Mutating a nanobody against a putative quinol monooxygenase

The target is a putative quinol monooxygenase from Geminicoccus.

Target sequence: MITITAIIRAKPGHEEEVHQALLLSGSEGSAHEPGTLGYHVGRAVEDPAVFTTYERFASRQAMDLHNATTGKRFFDAVGHLLDGAPTFAVCEEIWVK

Starting nanobody, numbered sequentially along the chain: QVQLVESGGGLVQAGGSLRLSCAASGFLFMWADAYWYRQAPGKEREWVAAINFHGSKIEYADSVKGRFTISRDNAKNTVYLQMNSLKPEDTAVYYCYVKNQRKYWGQGTQVTVSA

Here is the predicted structure of the unmutated complex.
């Protein structure tokens, strides 16, 4: 089980566009990526420009497919609207309740 | 594992051209800013060029401006440095540097410009 945790900052005035693009990424993963097992999106309570993802993949191959398809569509749609590059970590799951 | 592999260095006459490539693997390259640095013998490593993750912001050191062009191809996970009108002063080991929350350096490629 491979995961991505990401922190994404929208440029001022583009928060809702980034919000909608993240919702689309979640729905596309559910609809078209059987190896994408979870896609959770959060928005920072004290900073409406900041979003987080927690993404769960069955394998590295499933993660690579997601990044090459849904991930690329996200980049193409809103990459220019981000305030710098996202911060992320690719992890193996150690504990799941 | 993360790897950056530079290629395209070599020996060239002054006024000539070379194209450096840096192929990245093992991480999400399209989300990383990319840079070229160089280090001449006996000198400190110096910045040469930068391109942001989106490709919309490009900067050059004054010493190479108008002669060098940085570019990236996210489909190939590769950053390039086109070097034209080369001078003996451009002789150095050229390093690819890629940055997100972590810093990744290539092993370097030697460029030698003879008079």
């Amino acid at each position: 089980m491979i995961t991505i945790t990401a922190i994404i900052r929208a440029k001022p005035g583009h928060e809702e566009e980034v919000h909608q693009a993240l919702l689309l990424s979640g729905s596309e993963g559910s609809a078209h990526e059987p190896g994408t097992l979870g896609y959770h999106v959060g928005r920072a309570v004290e900073d409406p420009a900041v979003f987080t993802t927690y993404e769960r993949f069955a394998s590295r191959q499933a993660m690579d497919l997601h990044n090459a398809t849904t991930g690329k569509r996200f980049f193409d749609a809103v990459g220019h609207l981000l305030d710098g590059a996202p911060t992320f970590a690719v992890c193996e799951e150690i504990w799941v309740k | 594992q993360v790897q950056l592999v530079e290629s395209g260095g070599g020996l060239v006459q002054a006024g000539g051209s070379l194209r450096l490539s840096c192929a990245a693997s093992g991480f999400l390259f399209m989300w990383a800013d990319a840079y070229w640095y160089r280090q001449a013998p006996g000198k400190e490593r110096e910045w040469v060029a930068a391109i942001n993750f989106h490709g919309s912001k490009i900067e050059y050191a004054d010493s190479v401006k108008g002669r060098f062009t940085i570019s990236r191809d996210n489909a190939k996970n590769t950053v390039y440095l086109q070097m034209n009108s080369l001078k003996p002063e451009d002789t150095a080991v050229y390093y690819c540097y890629v940055k997100n929350q972590r810093k990744y350096w290539g092993q370097g490629t030697q460029v030698t410009v003879s008079a």

All structures and changes in binding described here are computed predictions, not measurements.

Step 1. Carrying H54L in CDR2 and Q101L in CDR3, the binder is predicted to bind better than the starting design. L54 meets the same helical target residues as the histidine, F75, G79 and H80, while position 101 moves from target T87 to A89. Binder F53 gains target G79, binder N100 hydrogen-bonds to the backbone of target F88, and binder M30 loses target K72. Nonpolar side chains plausibly suit both sites, though their contributions cannot be separated. This becomes the current lead.

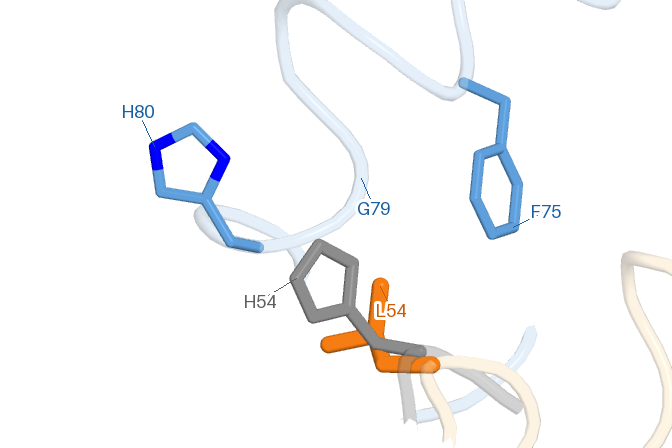
H54L beside target F75, G79 and H80, with the old side chain gray, the new one orange and target residues blue. The close-ups each come from a single predicted structure, whose polar contacts are dashed; a bond that most other predictions lack is treated as absent in the text.

Step 2. My guess from the models is that L28R with N100S weakens binding. In CDR1, R28 keeps target N67 and F88, reaches I4, and adds a salt bridge to E55 and a hydrogen bond to N67. The shorter S100 loses the backbone hydrogen bond and only grazes target F88. The new polar contacts may not repay burying a charge, but either mutation could be responsible. Both are dropped.

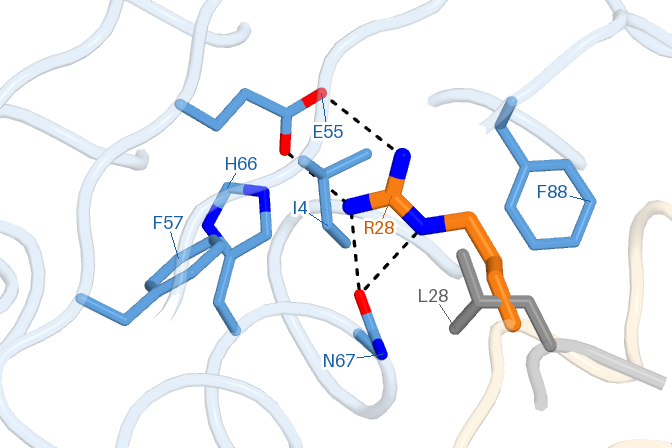
L28R with target I4, E55, N67 and F88.

Step 3. Assuming the binder acquires A32S, L54G and K99E, the modelled complex is less stable. Positions 32 and 99 make no lasting target contact before or after. Glycine at 54 gives up target F75, G79 and H80, which makes it the likeliest cause. The lead stands.

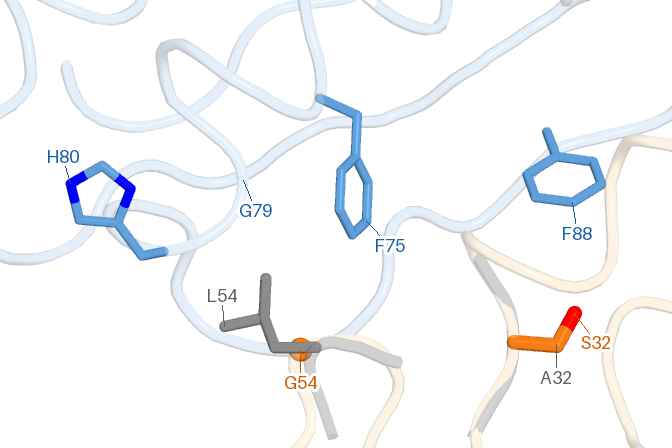
L54G and A32S with target F75, G79, H80 and F88.

Step 4. Swapping in D33L is expected to leave a weaker binder. In CDR1, D33 brushes target A85, whereas leucine makes no persistent contact. Binder N100 gains a hydrogen bond to the backbone of target P86, but binder F53 loses target G79. This edge of the interface may prefer a polar side chain, and D33 stays.

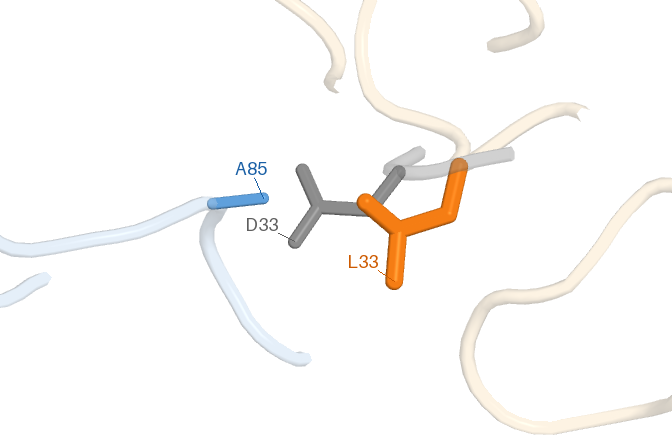
D33L beside target A85.

Step 5. Carrying A34P in CDR1, the binder is predicted to bind better than the current lead. Neither alanine nor proline holds a contact with the target. Binder M30 regains target K72, while binder N100 stops resting against target F88 but keeps its hydrogen bond. The contacts do not explain the gain; proline may steady the loop by restricting its backbone. This is the new lead.

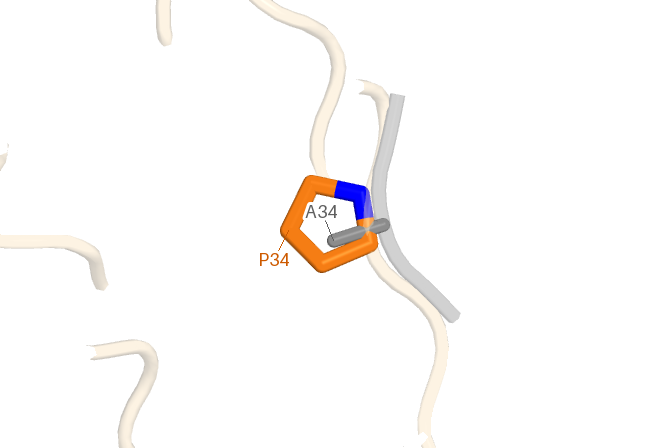
A34P, with no target residue close enough to be drawn.

Step 6. My guess is that D33E leaves predicted binding about unchanged. The longer glutamate keeps the charge and settles against target A85, which aspartate only skims, and binder M30 picks up target G71. The added contact brings no clear benefit, so the mutation is not kept.

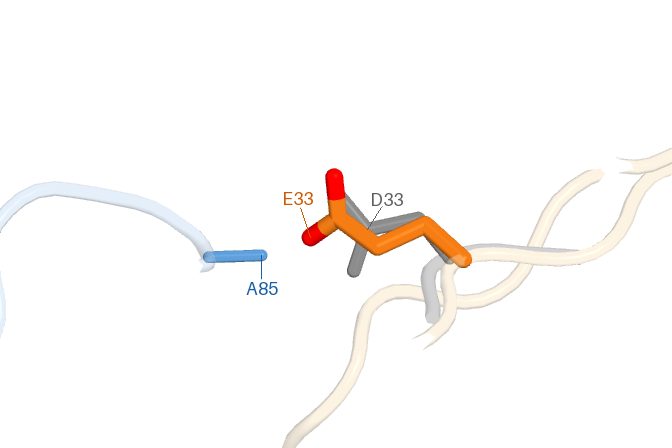
D33E beside target A85.

Step 7. Assuming the binder acquires W31R, F53E and L54V, the modelled complex is far less stable. In the lead, W31 in CDR1 lies against target F74, F75, L82, P86 and F88, and F53 against F75, G84 and A85. The variant cannot be placed reliably, so its contacts are unknown. Putting charges in place of aromatic rings on such a nonpolar surface is the probable problem. All three are discarded.

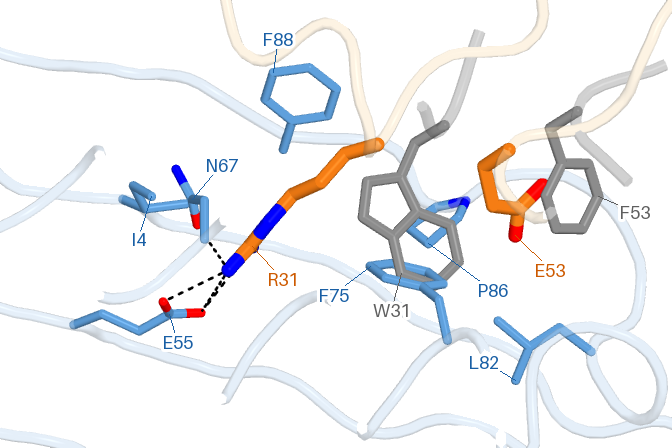
W31R and F53E with target residues including F75, L82, P86 and F88.

Step 8. Swapping in L54I, N100R and L101I is expected to leave an about equally good binder. I54 keeps target F75, G79 and H80, I101 keeps A89, and binder F53 gains target L82. R100 trades the backbone hydrogen bond for glancing contact with target P86 and F88. Unless effects cancel, isoleucine serves at both sites and that bond is dispensable. The lead is unchanged.

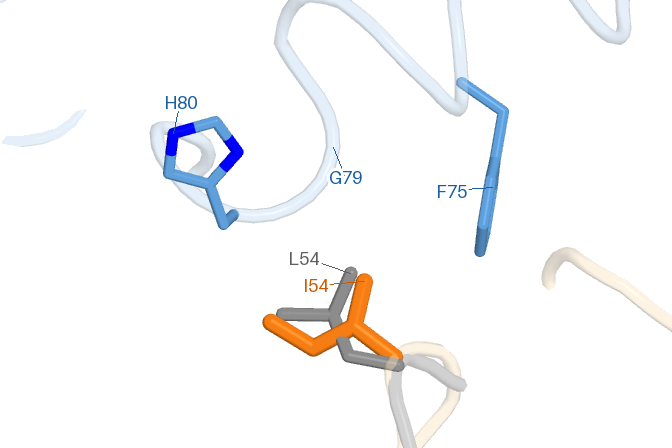
L54I with target F75, G79 and H80.

Step 9. Carrying L28I and L101N, the binder is predicted to bind worse than the current lead. I28 retains target N67 and F88, while N101 leaves target A89 and hydrogen-bonds to the backbone of F88. Binder M30 and W31 gain target G71 and G79, respectively. The lost nonpolar contact at 101 looks the more likely cost, and neither mutation is kept.

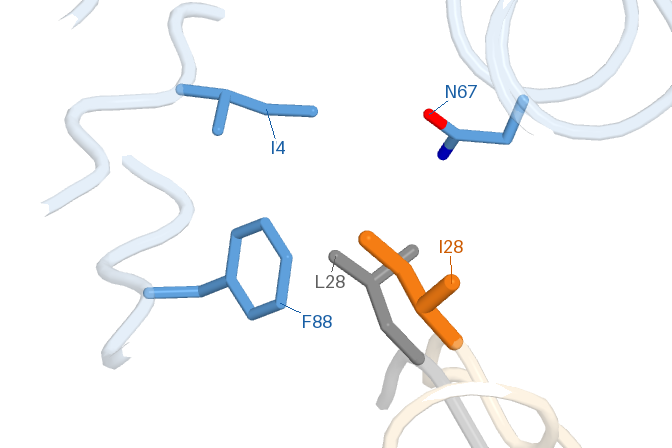
L28I with target I4, N67 and F88.

Step 10. My guess from the models is that M30V with F53H greatly weakens binding. In the lead, M30 and F53 both lean on target F75, with M30 also reaching K72. No dependable binding position emerges for the variant. Valine is shorter than methionine and histidine more polar than phenylalanine, so either could spoil the cover over target F75. The lead stands.

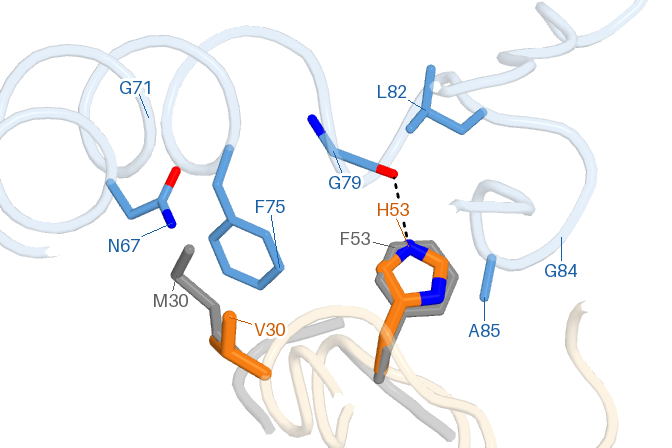
F53H and M30V with target residues including G71, F75, G84 and A85.

Step 11. Assuming the binder acquires F53E and L54Y, the modelled complex is far less stable. Both original residues contact target F75, and the variant again has no trustworthy placement. F53E is shared with step 7, which suggests that a carboxylate is a poor substitute for the ring, although the bulky tyrosine could also interfere. Both are dropped.

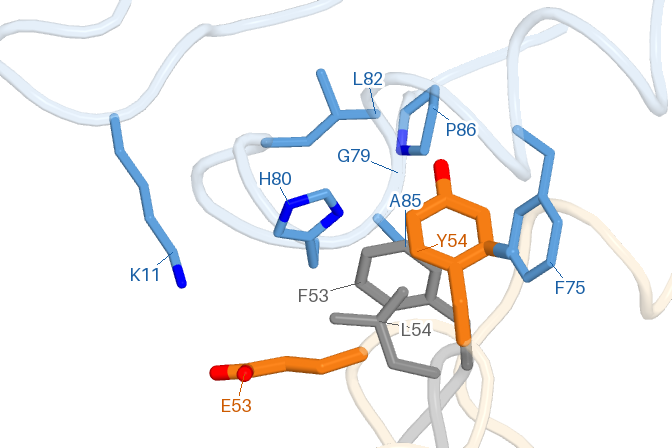
L54Y and F53E with target residues including F75, G79, H80 and A85.

Step 12. Swapping in L28I alone is expected to leave an about equally good binder. Isoleucine holds target F88 but lets go of N67, and binder F53 loses target F75. Since L28I is tolerated by itself, L101N becomes the stronger suspect in step 9. L28 stays.

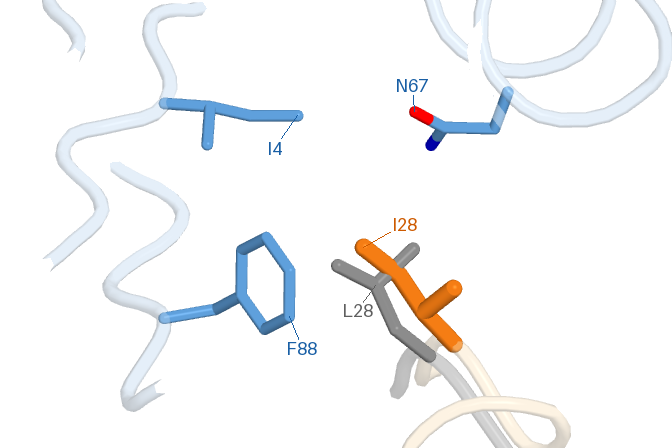
L28I with target I4, N67 and F88.

Step 13. Carrying A32S, D33E and N100Q, the binder is predicted to bind better than the current lead. Position 32 still makes no lasting contact, E33 rests against target A85, and Q100 gives up the hydrogen bond to target F88 without replacing it. D33E alone made little difference in step 6, and the contacts do not account for the improvement. All three enter the new lead.

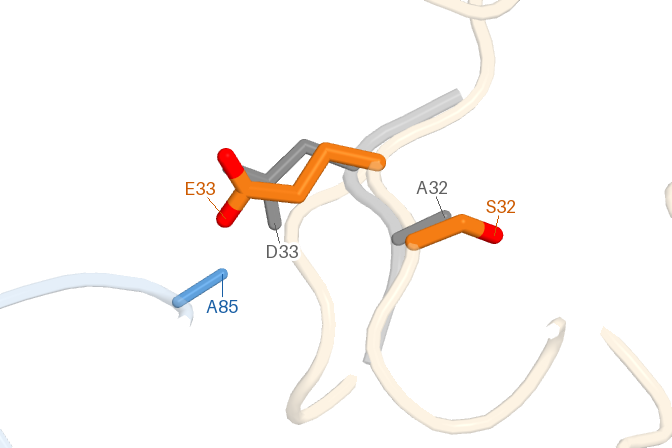
D33E and A32S with target A85.

Step 14. My guess is that L101E sharply weakens predicted binding. Leucine sits against A89 on the target's strand, whereas glutamate only brushes F88 and A89. As the sole mutation, it carries the whole loss, probably because a nonpolar contact gives way to a charge with no partner. L101 stays.

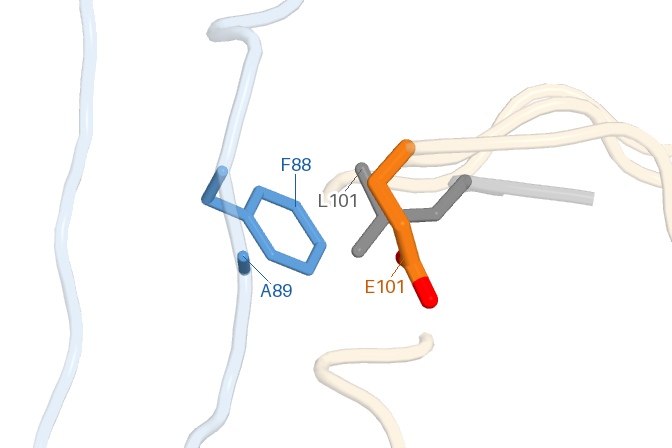
L101E with target F88 and A89.

Step 15. Assuming the binder acquires L54I, the modelled complex is about as stable as before. In this lead L54 contacts target G79 and H80; isoleucine adds F75, and binder F53 gains target L82. As in step 8, these similar side chains appear interchangeable, and L54 is retained.

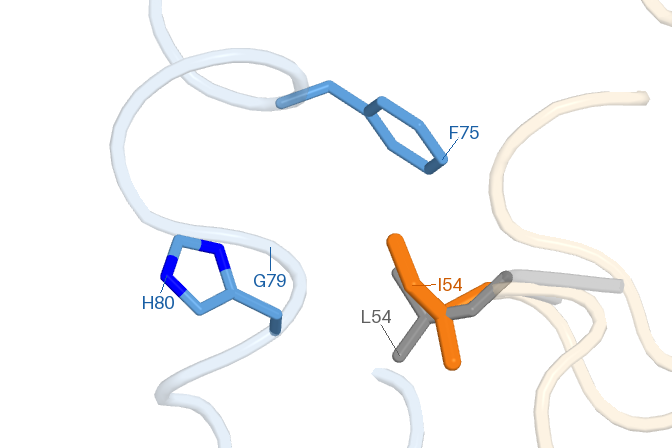
L54I with target F75, G79 and H80.

Step 16. Swapping in L28D, F53H and L101F is expected to leave a much weaker binder. The lead's L28 contacts target N67 and F88, its F53 covers F75, G79, G84 and A85, and its L101 meets A89. The variant's position on the target is too uncertain to give contacts. F53H recurs from step 10, but the charge at 28 or the bulk at 101 could also matter. None is kept.

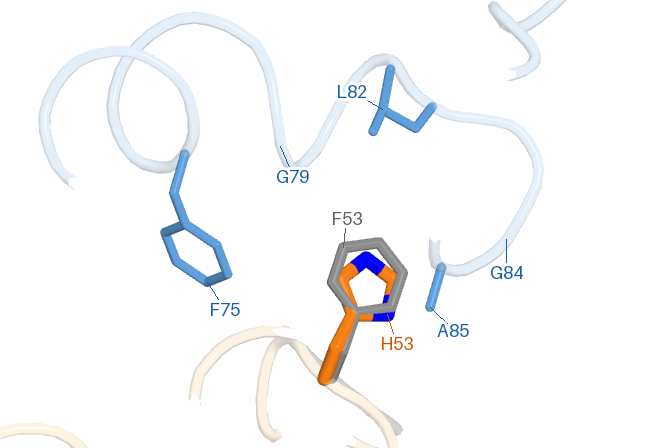
F53H with target F75, G79, L82, G84 and A85.

The best design overall is the lead from step 13, carrying A32S, D33E, A34P, H54L, N100Q and Q101L. It is predicted to bind far better than the starting nanobody, and its interface is modelled with confidence.

Final sequence: QVQLVESGGGLVQAGGSLRLSCAASGFLFMWSEPYWYRQAPGKEREWVAAINFLGSKIEYADSVKGRFTISRDNAKNTVYLQMNSLKPEDTAVYYCYVKQLRKYWGQGTQVTVSA

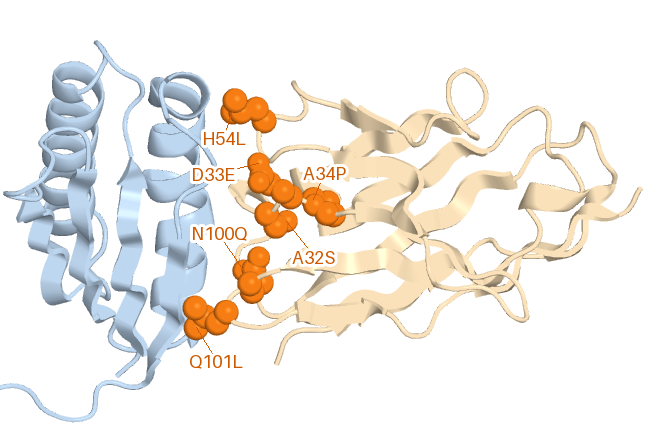
The final complex, with the target pale blue, the binder pale orange and side chains that differ from the start as orange spheres.

The predictions favor nonpolar cover over the target surface around F75 and F88. Binder W31 spans target F74, F75, L82, P86 and F88, flanked by M30 on K72 and F75 and by F53 on F75, G79, G84 and A85. Keeping aromatic rings at 31 and 53 and methionine at 30 looks safest: every variant altering them fares far worse, though none changes them singly.

Around that core, the models favor leucine or isoleucine at binder 28 against target F88, at 54 against G79 and H80, and at 101 against A89. Binder 33, beside target A85, does better with an acidic side chain than with leucine. Proline at 34 helps without touching the target, and the hydrogen bond from position 100 appears optional.

The clearest thing to avoid is glutamate at binder 101. Variants with asparagine there, a charge at 28, 31 or 53, histidine at 53 or glycine at 54 also have weaker predicted binding, though always alongside other mutations. Against this target, a new hydrogen bond or salt bridge does not by itself signal a better design.